Designing a Minibinder for a DUF35 Domain-Containing Protein

This site on a DUF35 domain-containing protein mixes aromatic side chains, acidic loops and exposed strand backbone. A binder must cover nonpolar surface while finding partners for the polar groups it removes from water.

Target sequence: MVIERGRPWWQGTEAGDLDEYLRAFSHGQVCAAVHARCEGCDGSVFGVSVDADNGYAERRCVRCGATHVMLDSAEAAGDADVGEAACPCGGEEFEVAVGFAERVDGELGWVFVGLRCTADGVLGIYLDWKIDYLPSRQLLELV

Starting minibinder, 64 residues: MRSVKIAEIFERGNHLILQVQIYEDGEPVASQNIIRKKKNVEDGYVYFYLFDDGEKKLYKQKIR

Every structure and outcome here comes from computer prediction, with nothing measured at the bench. Each design makes replacements in the binder that ranks highest so far, the current lead, and is compared with it.

1. What does I17V do in the binder's second strand? Result: The ranking is essentially unchanged, and the starting design remains the current lead. Isoleucine rests against target A86, whereas the shorter valine only grazes target E84 and A86. The extra carbon appears to contribute little.

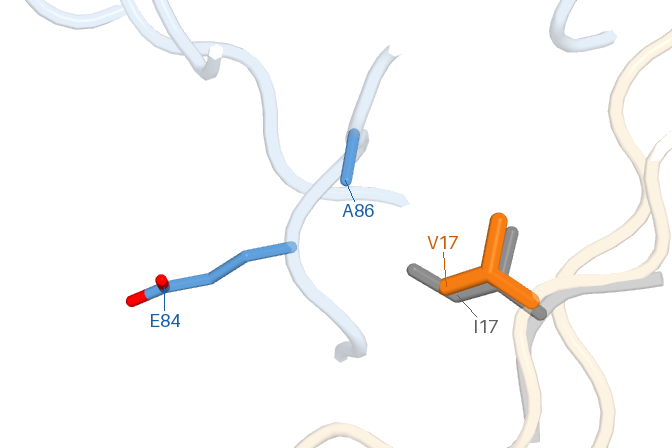
I17V beside target E84 and A86, with the old side chain gray, the new one orange and target residues blue. Here and below, any dashes link polar atoms that lie close in one sampled model; a bond that most other predictions lack is treated as absent in the text.

2. How does N33F, in the third strand, fare? Result: It is predicted to boost binding and is carried forward. Asparagine hydrogen-bonds to target Y126 and the backbone of target A86. Phenylalanine gives up those bonds but lies against target P88, G124 and Y126, keeping the backbone pairing with target I125. Covering this largely nonpolar patch seems to outweigh the lost hydrogen bonds, including those from binder R12 and S31.

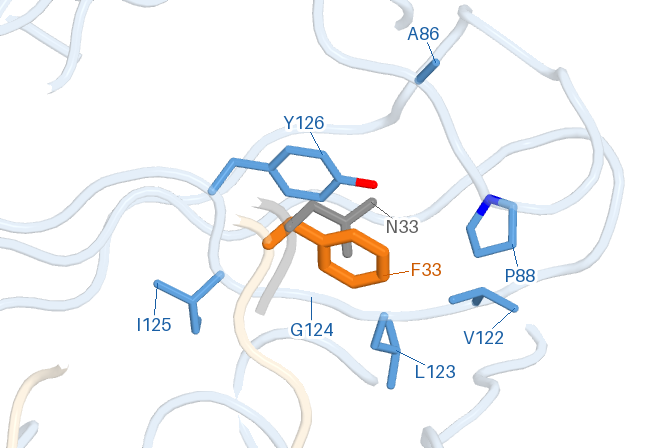
N33F among target A86, P88, G124, I125 and Y126.

3. What follows from adding a hydroxyl in the fourth strand with F51Y? Result: The design ranks about level with the current lead and is not adopted. Both rings contact target F25, W110 and F112. Tyrosine adds a hydrogen bond to target Q29, which may merely replace bonds to water.

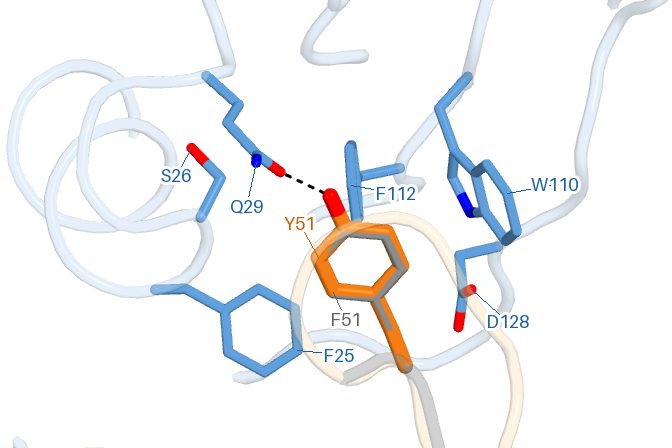
F51Y with target F25, Q29, W110 and F112.

4. How does E24H+K37S+F51M compare? Result: It underperforms in silico. Binder H24 settles against target H27, but serine at 37 loses the salt bridges to target D51 and D53, and methionine at 51 keeps only W110 of the target's aromatic cluster. Either loss could be responsible.

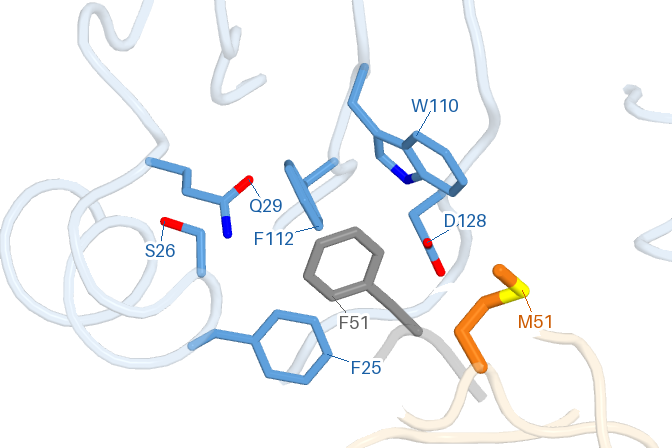
F51M facing target F25, W110 and F112.

5. What is the effect of S31Q+Y47E+F51W? Result: A predicted gain makes this the current lead. Glutamine at 31 retains the hydrogen bond from its backbone to target Y21, while reaching target W9 and bonding to the backbone of target L123. Tryptophan keeps the aromatic contacts and extends to target S26 and Q29. Binder position 47 has no steady contact before or after, so the other two replacements are the likelier contributors, in unknown proportion.

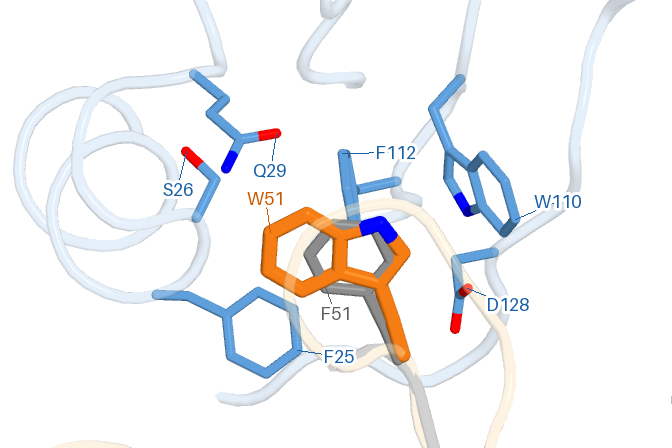
F51W with target F25, S26, Q29, W110 and F112.

6. Where does F10Y+R12A+W51Q+K56L rank? Result: It ranks lower than the current lead. Binder Y10 adds a hydrogen bond to the backbone of target A86. However, alanine at 12 loses the salt bridge to target E92, leucine at 56 loses the one to target D128, and glutamine at 51 lets go of target F25, S26 and Q29. Together these losses plausibly outweigh the new bond.

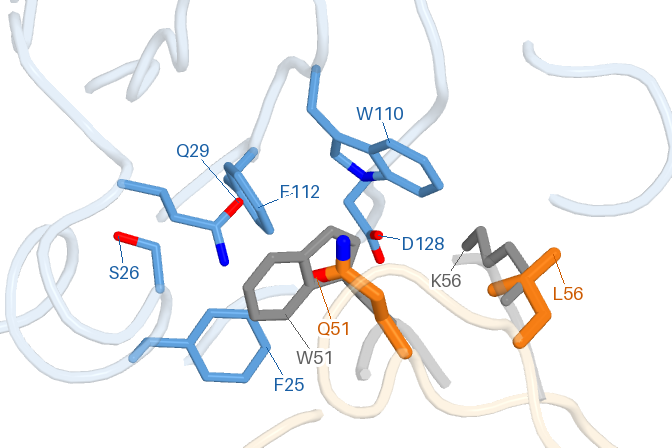
W51Q and K56L near target F25, W110, F112 and D128.

7. What happens with Q21W+V29T+Q31F+I35R? Result: The predicted loss is large. In the current lead, binder Q21 and Q31 hydrogen-bond to the target backbone, V29 brushes target W10, and I35 sits on target V50, G83 and A85. The new design cannot be placed reliably, so its contacts are unknown. Bulky rings replacing hydrogen-bonding groups, or a charge on a nonpolar patch, are possible causes.

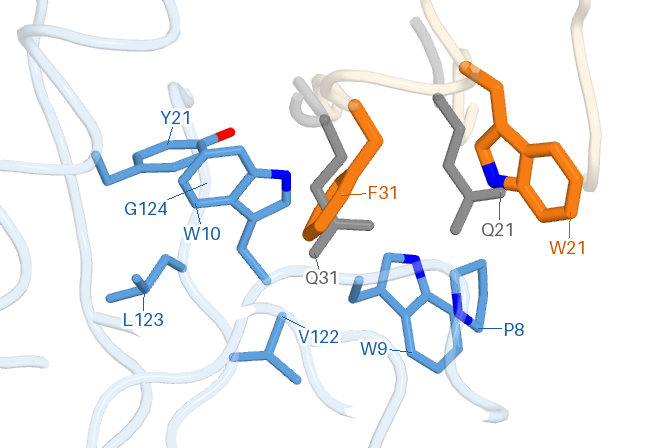
Q31F and Q21W with target P8, W9, W10, Y21 and L123.

8. How does P28Q+I35V+W51L fare? Result: It is computed to be unfavorable. Binder Q28 gains fuller contact with target W10, but valine at 35 no longer reaches target A85, and leucine at 51 retains only target W110 and F112. Shrinking these two hydrophobic side chains probably leaves the interface less well filled.

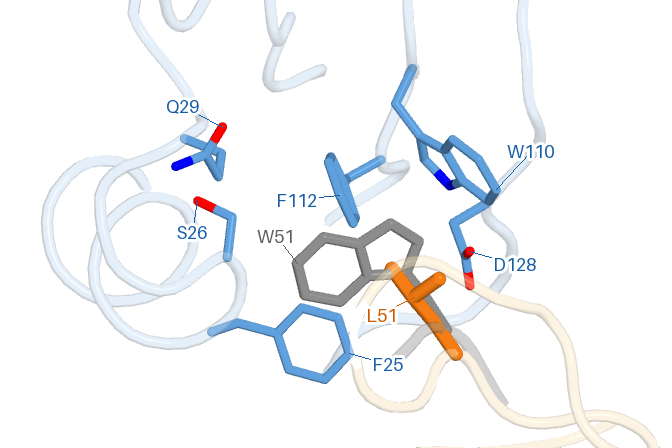
W51L beside target F25, S26, Q29, W110 and F112.

9. What does F10Y+I22P+R36Q+D53I do? Result: It is predicted to diminish binding. Binder Y10 again bonds to the backbone of target A86, but glutamine at 36 loses the salt bridge to target D53. At the binder's own position 53, isoleucine trades a hydrogen bond to target Q29 for contact with target H27. Proline at 22 loses a faint contact with target F25 and, lacking a backbone NH, may also disturb the second strand.

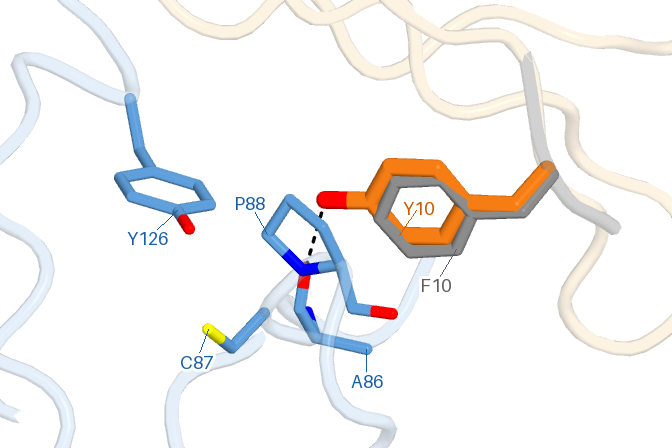
F10Y alongside target A86, C87 and P88.

10. How does I17V+Q21N+P28Y+A30M compare? Result: It outperforms the current lead in silico and takes its place. Where proline only skims target W10, binder Y28 lies against target P8 and W9 and bonds to the latter's backbone. Methionine at 30 spans target W10, Y21, A24 and F25, while alanine reaches only F25. Binder V29 and Q31 also gain hydrogen bonds to target W10. Since V17 makes less contact and N21 loses the bond to target P8, positions 28 and 30 probably supply the gain, though neither is tested alone.

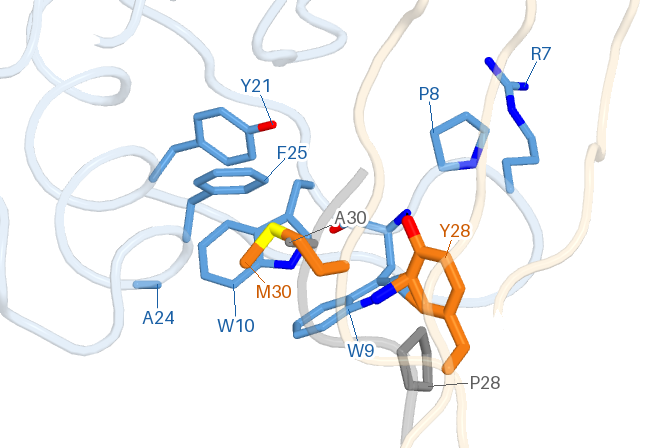
P28Y and A30M with target P8, W9, W10, Y21, A24 and F25.

11. What is the effect of R64Q at the binder's C-terminus? Result: The design ranks lower. Neither residue has a steady contact with the target. Elsewhere, binder Y28 loses its bond to the backbone of target W9 and binder Q32 gains one to target D128, but the contacts offer no clear explanation.

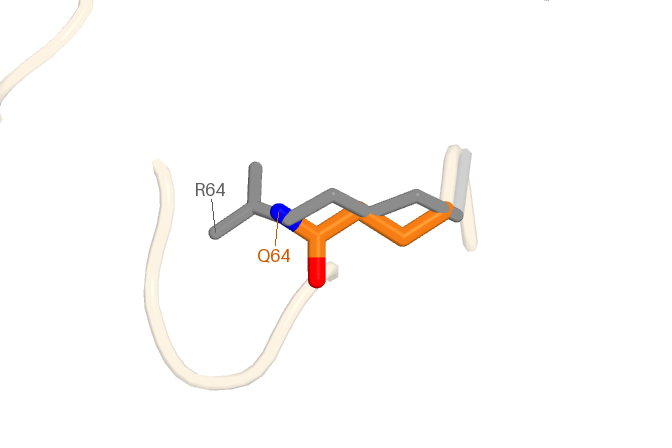
R64Q, with no target residue near enough to draw.

12. What does I35V do on its own? Result: It brings a predicted loss. Valine keeps target V50 and G83 but falls short of A85, and binder F10 loses contact with target A86. The same shortening is neutral at binder position 17, which suggests that this patch needs isoleucine's full reach.

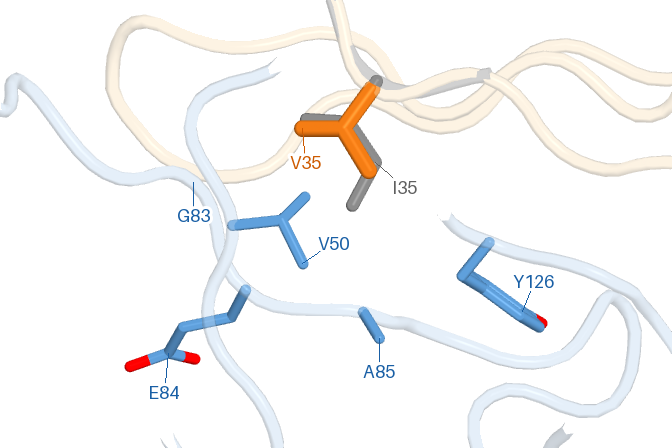
I35V against target V50, G83 and A85.

13. How does K57V, in the fifth strand, fare? Result: It underperforms in silico. Neither lysine nor valine steadily touches the target. The hydrogen bonds of binder Y28 and Q32 shift as they do with R64Q, and the cause is again unclear.

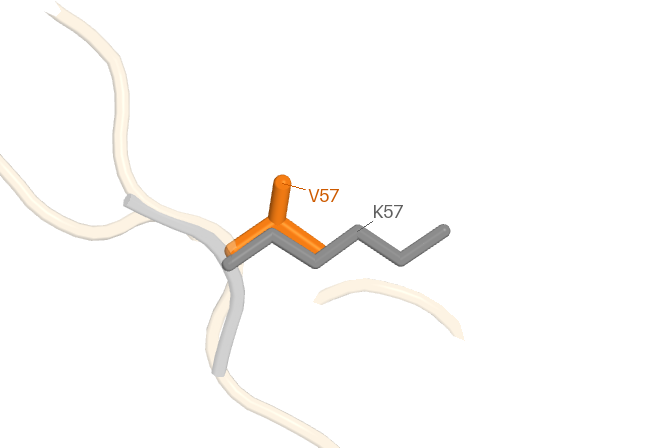
K57V, with no target residue within drawing range.

14. What follows from H15S+F33L+W51M? Result: The design ranks far lower. In the current lead, binder H15 holds the target loop from D81 to G83, F33 covers the patch around target Y126, and W51 meets the aromatic cluster. With all three rings gone, no dependable bound arrangement emerges. Several anchors may have weakened at once, but their shares cannot be separated.

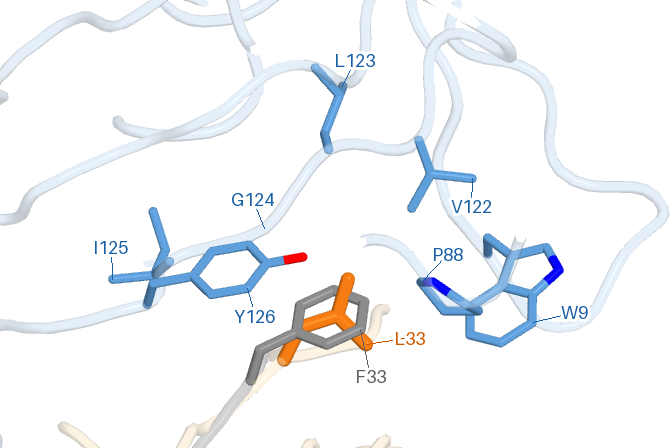
F33L with target P88, V122, G124, I125 and Y126.

15. Where does F10R+Y28H+I35L+E55D stand? Result: It is computed to be unfavorable. Arginine at 10 only skims target A86, C87 and P88, which phenylalanine covers. Histidine at 28 stays on target P8 and W9 but lacks the hydrogen bond. Leucine at 35 leaves isoleucine's patch and just brushes target A52, hinting that shape matters as well as size. Either acid at binder position 55 scarcely meets target W110.

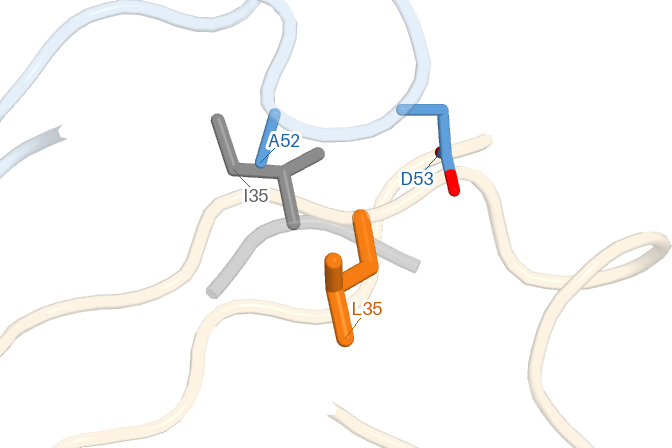
I35L near target A52 and D53, with the old binder overlaid on the new pose.

16. What happens with M30G+R36I+W51F? Result: It is predicted to diminish binding sharply. Glycine keeps only faint contact with target W10 and Y21, isoleucine forfeits the salt bridge to target D53, and phenylalanine misses target F25 and S26. Glycine may also loosen the third strand, though no single replacement can be blamed.

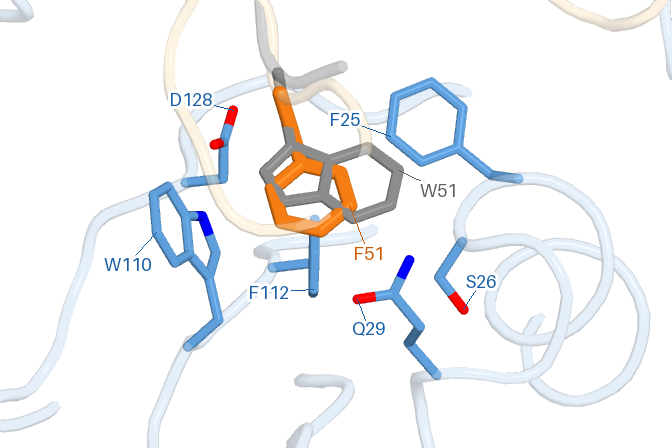
W51F among target F25, S26, Q29, W110 and F112.

The best overall is design 10, which ranks far higher than the start and carries I17V+Q21N+P28Y+A30M+S31Q+N33F+Y47E+F51W.

Final sequence: MRSVKIAEIFERGNHLVLQVNIYEDGEYVMQQFIIRKKKNVEDGYVEFYLWDDGEKKLYKQKIR

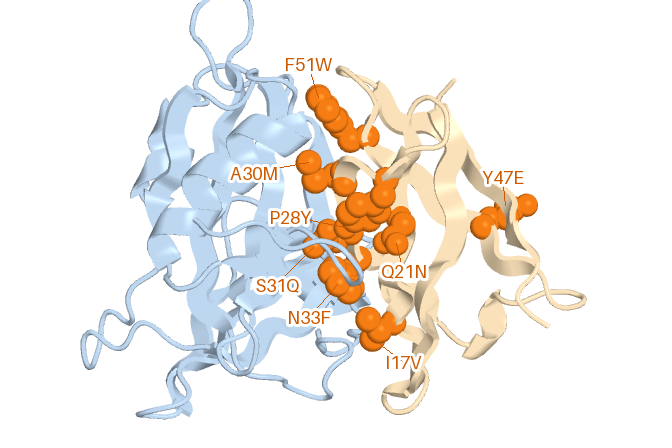
The final complex, with the target pale blue, the binder pale orange and side chains that differ from the start as orange spheres.

The predictions favor a binder whose third strand pairs with the backbone of target I125 and fills the nonpolar patches alongside. The clearest evidence, from single replacements, supports phenylalanine at 33 against target P88 and Y126, and isoleucine at 35 against target V50, G83 and A85. Combined replacements suggest tyrosine at 28, methionine at 30 and glutamine at 31 for the target's N-terminal loop and nearby helix, and a large aromatic at 51 for target F25, W110 and F112.

Around this core, the favored design keeps binder F10 and H15 on the target loop running from D81 to P88, and sets binder R12, R36, K37 and K56 against target E92, D53, D51 and D128. The predictions argue against shortening position 35 and, less directly, against shrinking the other anchors or removing those positive charges. An added hydrogen bond does not assure a predicted gain, and positions away from the interface, such as binder 57 and 64, are not automatically free to change.